User: The target is a DUF1330 domain-containing protein from Phenylobacterium sp.

Target sequence: MMKSFVIALGAMLLTAASAMAQPAPRNYDKESVTLVQEFQIAPGKFNTFMQDYATNQRASFEIGKKVGGILGYGVSQPITRRPGEPNLYLIITFKDLASYDRSFERADQTAIAVYGSLEKAAAAGAKRSEYATLISSRLLQNLKIVN

Starting nanobody, numbered sequentially: EVQLVESGGGLVQPGGSLRLSCAASGRTFSRYAMAWFRQAPGQEREFVAGISSSGGSTLYADSVRGRFTNSRDNSKNTLYLQMNSLRAEDTAVYYCAAQEIWFFFFGFNEKNMRYWGQGTLVTVSS

This is the structural model for those sequences.
């Protein structure tokens, strides 16, 4: 918002050039935070990954929705890609950055709830790594236009 | 991102012990699952030991199980590897590595480790 003076009033606001040049209030606010993870799933293992996702990963995210500030989640295949590029995208949106940070405090509890024990969670993860490779992990601050 | 620096390597005789440390800086250490890998000259890098972000779960390569203990102190941002009953075949450069792991516990595959230290040399010889 540009501040305007009535100069006829005189005096007190002699920084008129800088005040007249005041930038507009910013037109966006921070809102949710989105984690995007890109994977390469080995040939012939897509159904294996999807079964594990449907059973274990989704259960983890549903816990996060109830108590961890997850607003939503999804898994997508790229329709357009070049050979060698990631073939699966996992997208998780958190209420805010603080919710994302606090999710690590619940990681062990979530793993125990889903797998039965931390040892079983570690074993499931080791098996998963035989066919799934994390290529990229990005945390994005979503911006909402205001006005 | 996290920066990792290993220390504690050196020369030791067979049957001896060493303790490696990995100091982490940057983002909160407790958000990462951590692992030790090693690489002998002319060999591929191999998994040695892994530990969950809380320290509640540990995994070991069969070749080190019962001799090595992986642990962490999240208040000091430090990962440890206690190596006992060392053998000549344990000679390698040891690396600590970190992966971001919350709901996607992928195990300790080299390709899934995001951050790596520079390594510390352990030599086991008479």
């Amino acid at each position: 918002m540009m501040k305007s003076f009535v100069i006829a009033l005189g005096a007190m606001l002699l920084t008129a050039a800088s005040a007249m040049a005041q930038p507009a209030p910013r037109n966006y606010d921070k809102e949710s935070v989105t984690l995007v993870q890109e994977f390469q799933i080995a040939p012939g293992k897509f159904n294996t990954f999807m079964q594990d996702y449907a059973t274990n990963q989704r259960a983890s995210f549903e816990i996060g929705k109830k108590v961890g500030g997850i607003l939503g989640y999804g898994v997508s295949q790229p329709i357009t890609r070049r050979p060698g590029e990631p073939n699966l995208y996992l997208i998780i949106t958190f209420k805010d950055l603080a919710s994302y940070d606090r999710s690590f405090e619940r990681a062990d509890q979530t793993a125990i709830a889903v797998y039965g024990s931390l040892e079983k969670a570690a074993a499931a993860g080791a098996k998963r790594s035989e066919y799934a490779t994390l290529i990229s992990s990005r945390l994005l601050q979503n911006l909402k236009i205001v006005n | 991102e996290v920066q990792l620096v290993e220390s504690g390597g050196g020369l030791v005789q067979p049957g001896g012990s060493l303790r490696l440390s990995c100091a982490a800086s940057g983002r909160t250490f407790s958000r990462y699952a951590m692992a030790w890998f090693r690489q002998a000259p002319g060999q591929e890098r191999e998994f040695v030991a892994g530990i969950s972000s809380s320290g509640g779960s540990t995994l070991y390569a069969d070749s080190v199980r019962g001799r090595f203990t992986n642990s962490r102190d999240n208040s000091k941002n430090t990962l440890y590897l206690q190596m006992n009953s060392l053998r000549a075949e344990d000679t390698a450069v040891y690396y600590c590595a970190a992966q971001e792991i919350w709901f996607f516990f992928f195990g300790f595959n080299e390709k899934n480790m995001r951050y790596w230290g520079q390594g510390t040399l352990v030599t086991v010889s008479s």

Advisor: All structures and binding outcomes here are computed predictions, not measurements.

User: The binder's Arg114, in CDR3, only grazes target Ser137. Where is the R114N mutant predicted to land relative to the starting baseline?

Advisor: On par. Asn114 makes no steady target contact, and binder Ser57 and Trp102 lose some of theirs. The arginine probably contributes little.

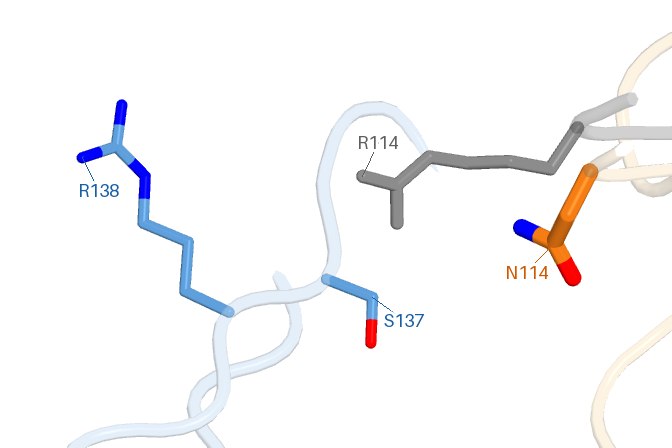
R114N near target Ser137 and Arg138, with the old side chain gray, the new one orange and target residues blue. In every panel, a dashed line is a polar contact in that particular model; some don't hold up in repeat predictions, and the text doesn't count them.

User: In CDR2, Ser57 rests against target Leu118 and hydrogen-bonds to its backbone. Does S57T weaken the predicted interaction?

Advisor: No, it is essentially unaffected. Thr57 still touches Leu118 but lacks the hydrogen bond, which suggests that bond is dispensable.

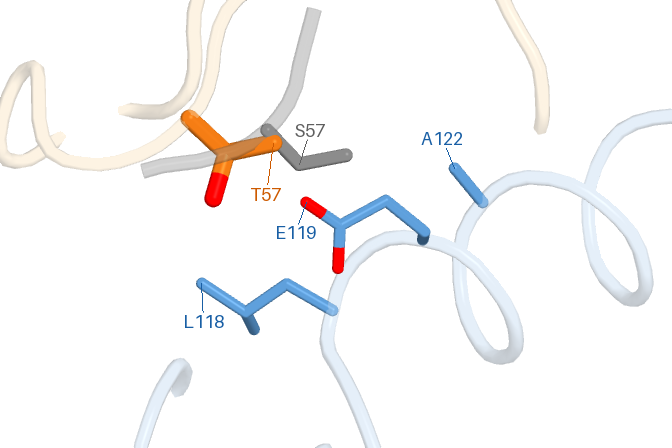
S57T with target Leu118, Glu119 and Ala122.

User: Glu100, in CDR3, hydrogen-bonds to target Tyr100 and lies against target Phe104. Does E100T make the modelled association less stable?

Advisor: Yes, it becomes less stable. The mutant has no reliable pose from which to read contacts. Threonine is shorter and uncharged, so it may fail to reach what glutamate does.

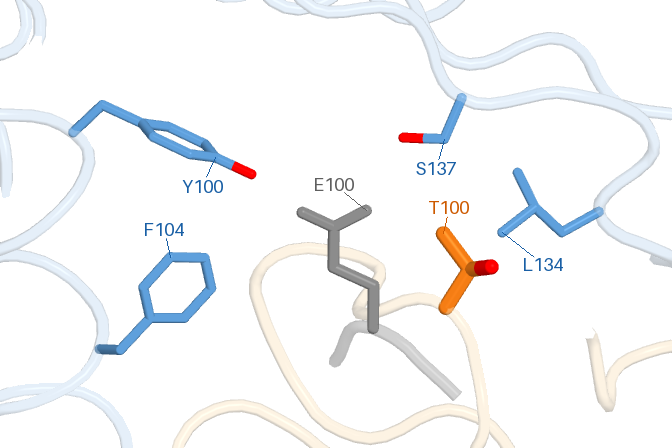
E100T with target Tyr100, Phe104, Leu134 and Ser137.

User: Asn109, in CDR3, just brushes target Ser129. What happens to predicted binding with N109G?

Advisor: It likely stays put. Gly109 has no lasting target contact. Within the binder, Phe104 gains contact with target Phe39, while Ser57 loses its hydrogen bond and Trp102 leaves target Phe94. The asparagine seems unnecessary in this pose.

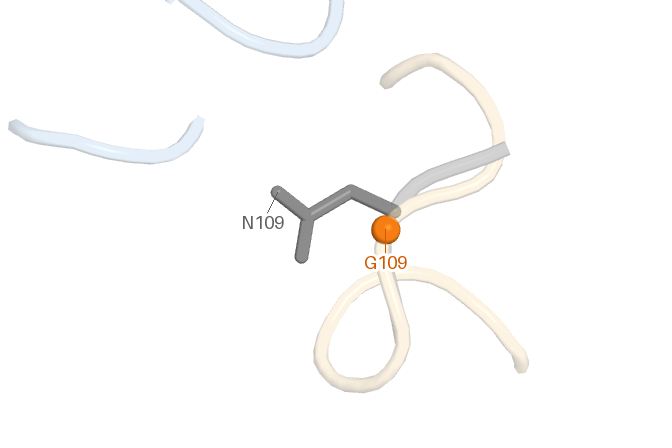
N109G, with the old binder laid onto the new pose and no target residue close enough to draw.

User: Phe105, in CDR3, lies on target Ala121 and Ala122, and its backbone hydrogen-bonds to target Arg128. Does F105V improve predicted binding?

Advisor: No, it's roughly neutral. Val105 sits against target Gly125 instead. Binder Asn112 gains a hydrogen bond to target Ser129, and binder Ser57 loses its own. A smaller hydrophobic group apparently suffices along this helix.

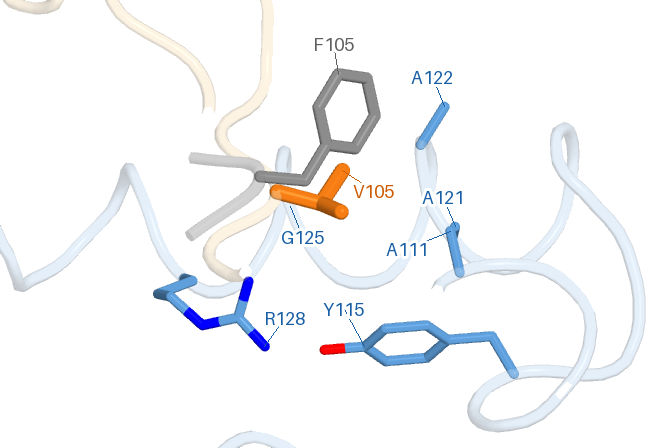
F105V with target Ala121, Ala122, Gly125 and Arg128.

User: Arg31, in CDR1, forms a salt bridge with target Asp101 and touches target Phe104. Where is R31Y predicted to land against the baseline?

Advisor: About level. Tyr31 hydrogen-bonds to Asp101 and lies against it and target Tyr100 and Phe104, while binder Ser57 and Trp102 shed some contact. A neutral hydrogen bond plus ring packing can plausibly replace the salt bridge.

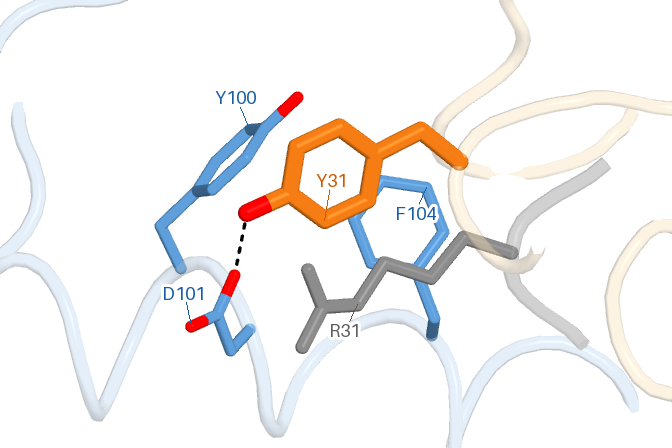
R31Y with target Tyr100, Asp101 and Phe104.

User: The binder's own Phe104, in CDR3, leans on target Phe61. Does F104T weaken the modelled interaction?

Advisor: No, it hardly changes. Thr104 only skims target Gln37, Phe39, Gln57, Leu90 and Arg128, and binder Lys111 gains a hydrogen bond to target Thr133. The ring seems to add little in this pose.

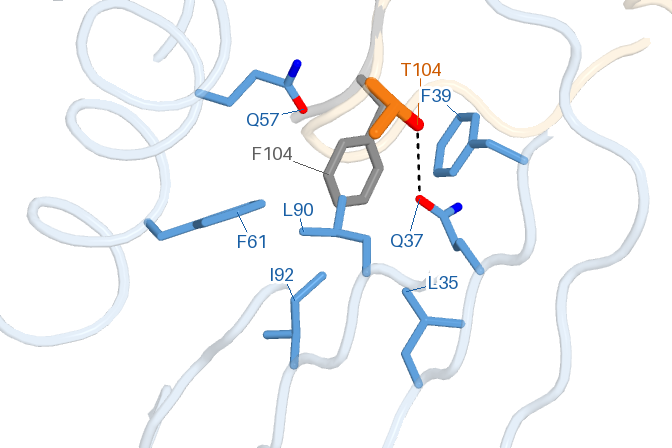
F104T with target Gln37, Phe39, Gln57, Phe61 and Leu90.

User: Lys111, in CDR3, rests against target Thr133. Does K111Y make the predicted association less stable?

Advisor: Yes, stability drops, and the mutant cannot be placed with confidence. A rigid ring may fit poorly where a flexible, charged chain lies, though that lone contact doesn't explain the loss.

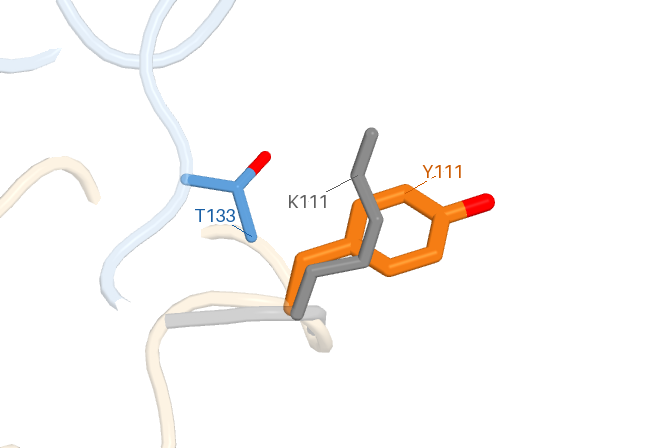
K111Y near target Thr133, with the mutant laid onto the earlier design's pose.

User: Phe106, in CDR3, sits against target Phe39 and Arg128. What happens to predicted binding with F106N?

Advisor: It likely stays the same. Asn106 makes only glancing contact with target Gly125, Ala126, Arg128 and Ser129, and binder Ser57 and Trp102 lose contacts too. The contacts don't explain why this costs so little.

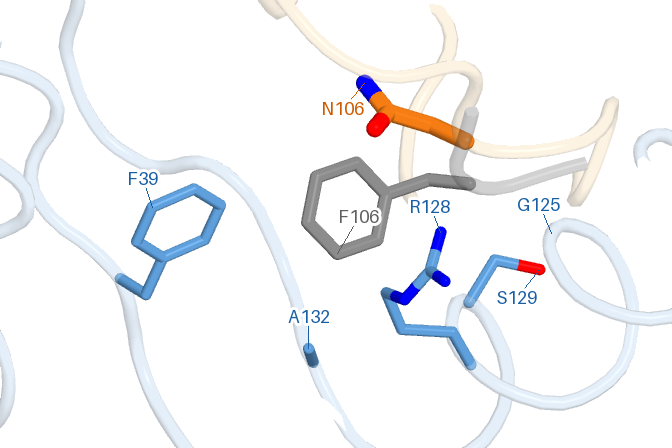
F106N with target Phe39, Gly125, Arg128 and Ser129.

User: Ser53, in CDR2, lightly touches target Ala107 and Asp108. Does S53D improve predicted binding?

Advisor: No, it makes binding worse, and no dependable pose emerges. Aspartate may be too large for this spot, and its charge could also repel Asp108. The starting design remains the baseline.

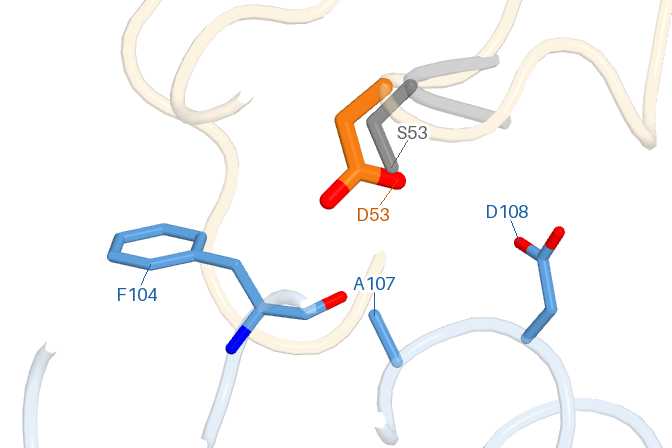
S53D with target Phe104, Ala107 and Asp108.

User: Phe103, in CDR3, contacts target Ser60, Phe61, Ile70 and Thr110. Where is F103P predicted to land relative to the baseline?

Advisor: Far above it, so this mutant becomes the baseline. The pose shifts, and Pro103 nestles against target Phe61 and the strand residues Leu35, Gln37, Leu90 and Ile92, with a backbone hydrogen bond to target Gln57. In CDR2, Ser52 now meets target Leu118 and Ser53 hydrogen-bonds to target Asp108, while binder Ser57 and Asn112 lose their hydrogen bonds. Proline's compact ring and restricted backbone probably shape the loop to fit this largely hydrophobic pocket.

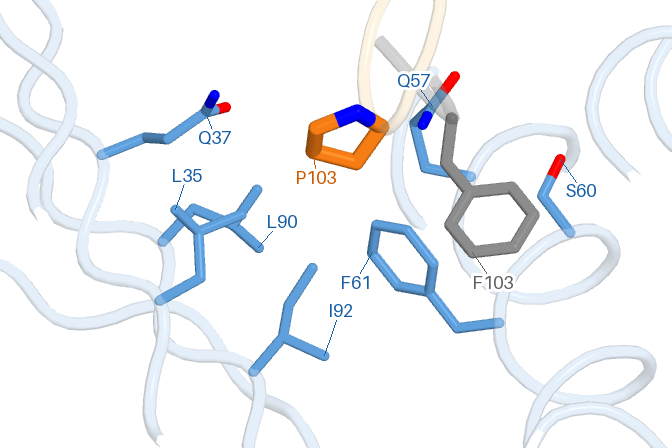
F103P with target Leu35, Gln37, Gln57, Phe61, Leu90 and Ile92.

User: In this pose, binder Phe104 touches target Phe39, Phe49, Gln57, Leu90 and Arg128. Does F104I weaken the predicted interaction?

Advisor: No, it tightens, and the mutation joins the baseline. Ile104 keeps those neighbors except Phe49, and binder Pro103 loses its hydrogen bond to Gln57. Contact counts don't explain the gain, but a smaller, branched hydrophobe may sit more comfortably here. That fits the earlier hint from threonine that the ring is unnecessary.

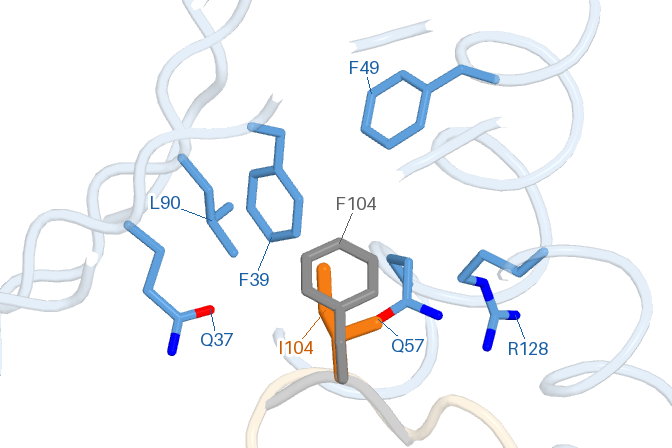
F104I with target Phe39, Phe49, Gln57, Leu90 and Arg128.

User: Binder Pro103 still sits among target Leu35, Gln37, Phe61, Leu90 and Ile92. Does P103L make the modelled association less stable?

Advisor: Yes, much less stable. Leu103 finds no steady contact. Binder Glu100, Lys111 and Asn112 regain their starting contacts, but binder Ser53 loses its backbone hydrogen bond to target Asp108, and binder Leu59 and Ile101 leave target Leu118 and Ala107. Since both leucine and phenylalanine trail proline, loop shape probably matters more than hydrophobic bulk.

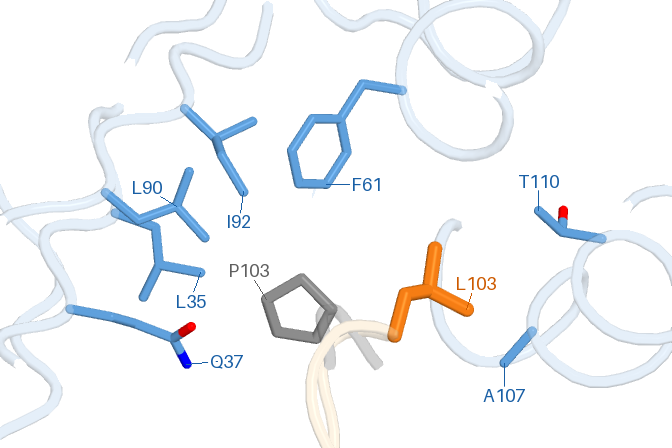
P103L with target Leu35, Gln37, Phe61, Leu90 and Ile92.

User: Gly107, in CDR3, skims target Ala122, Gly125 and Ala126. What happens to predicted binding with G107I?

Advisor: It likely falls sharply. Ile107 meets target Ser129 and the pose shifts. Binder Trp102 and Pro103 find new partners, but binder Ser52, Ser53 and Ser54 all lose hydrogen bonds to target Asp108. Glycine probably lets the loop pass close to this helix in a way that a branched side chain prevents.

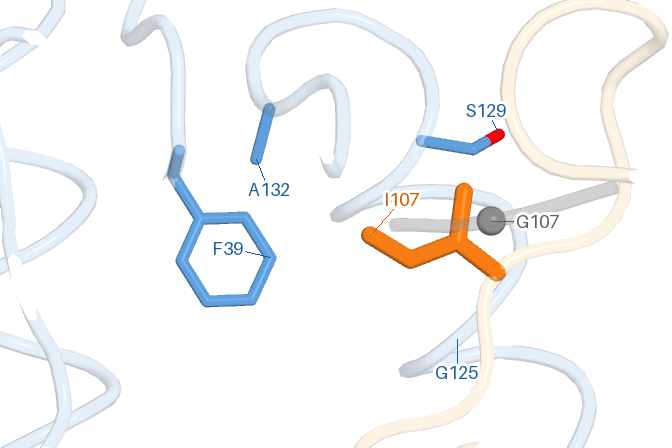
G107I with target Phe39, Gly125, Ser129 and Ala132, with the old binder laid onto the new pose.

User: Binder Arg31 still pairs with target Asp101 and touches target Phe104. Does R31P improve predicted binding?

Advisor: No, it makes binding worse. Pro31 keeps the Phe104 contact but has no bond to Asp101. Given that tyrosine was tolerated in the earlier pose, this position seems to need a hydrogen-bond donor that reaches the aspartate. Proline may also distort CDR1.

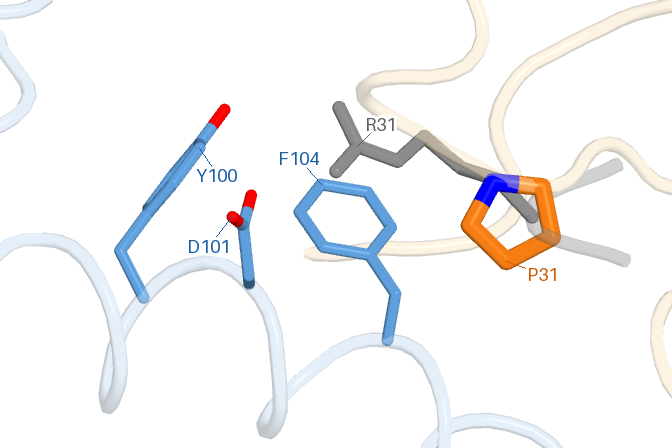
R31P with target Tyr100, Asp101 and Phe104.

User: Leu59, beside Ser57 in CDR2, touches target Leu118. Where is L59I predicted to land against the baseline?

Advisor: On par, so leucine stays. Ile59 keeps the Leu118 contact and also reaches target Glu119. Either hydrophobic shape seems adequate here.

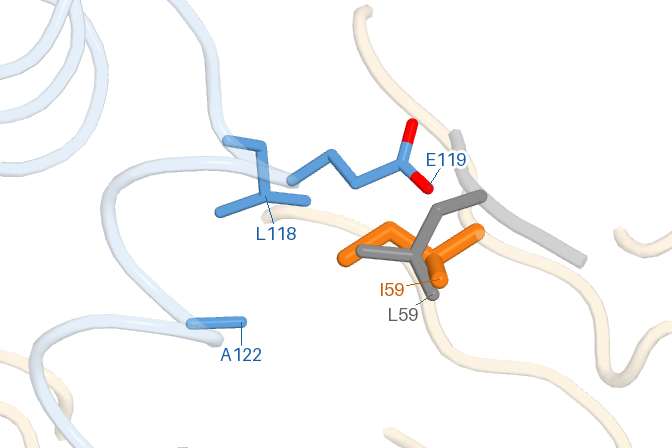
L59I with target Leu118, Glu119 and Ala122.

User: Ser52, in CDR2, hydrogen-bonds to target Asp108 and lies against both it and target Leu118. Does S52D weaken the predicted interaction?

Advisor: No, it tightens, and the mutation is carried into the baseline. Asp52 stays against Asp108, without the hydrogen bond and with like charges close together. That would normally be unfavorable, so the contacts don't explain the gain. Aspartate might help organize the CDR2 turn, but that is conjecture.

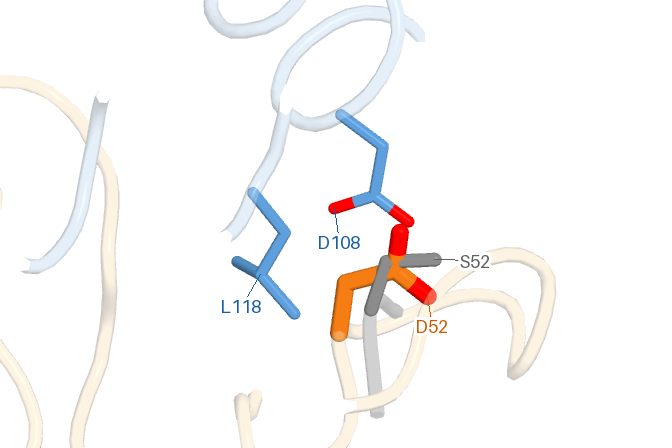
S52D with target Asp108 and Leu118.

User: Binder Ser53 hydrogen-bonds to target Asp108 through its backbone. Does S53W make the modelled association less stable?

Advisor: Yes, far less stable, although Trp53 keeps that bond and presses against Asp108. The contacts don't show the cause. With aspartate also losing earlier, the simplest inference is that there is little room beyond a serine.

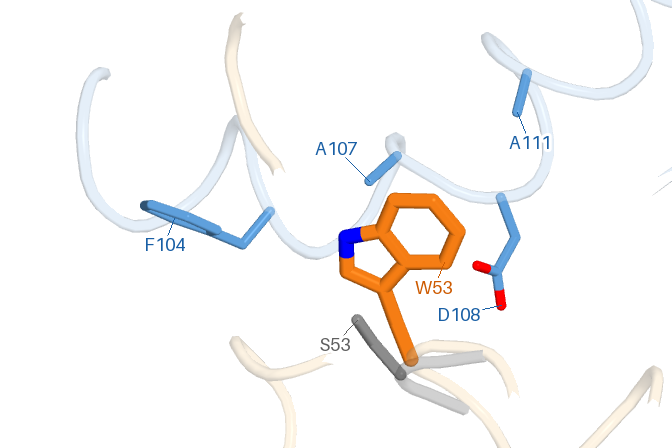
S53W with target Phe104, Ala107, Asp108 and Ala111.

User: Which design comes out best overall?

Advisor: The one carrying S52D+F103P+F104I, which is predicted to bind far better than the start and has a confidently modelled interface.

Final sequence: EVQLVESGGGLVQPGGSLRLSCAASGRTFSRYAMAWFRQAPGQEREFVAGIDSSGGSTLYADSVRGRFTNSRDNSKNTLYLQMNSLRAEDTAVYYCAAQEIWPIFFGFNEKNMRYWGQGTLVTVSS

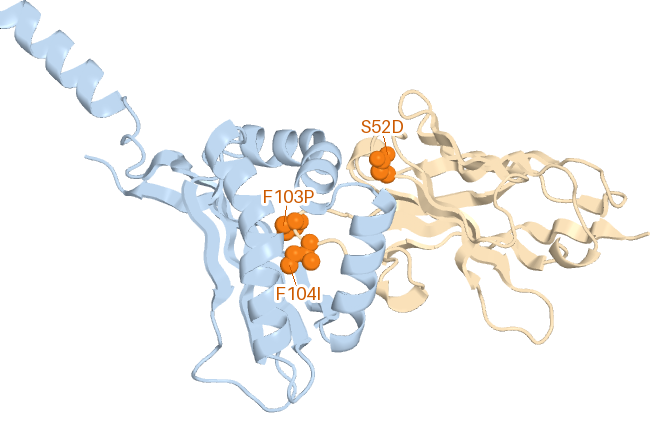
The final complex, with the target pale blue, the binder pale orange and the side chains that differ from the start as orange spheres.

User: What does this target want from a binder?

Advisor: The predictions favor a compact, hydrophobic CDR3 tip. Binder Pro103 fits against target Leu35, Phe61, Leu90 and Ile92, and binder Ile104 against target Phe39, Gln57, Leu90 and Arg128. Binder Trp102, which is never varied, lies against target Phe61, Ile70 and Phe104. Nearby, glycine is favored at binder position 107.

Around that core, they favor arginine or possibly tyrosine at binder position 31 to bond with target Asp101, and serines at binder positions 53 and 54, where the loop hydrogen-bonds to target Asp108. Binder Asp52 is preferred over serine, for unclear reasons. Binder Glu100 and Lys111 look worth keeping, while positions 57, 105, 106, 109 and 114 tolerate the changes tried, at least in the starting pose.

In the binder, the predictions argue against larger side chains at 53 and 107, leucine or phenylalanine at 103, proline at 31, threonine at 100 and tyrosine at 111.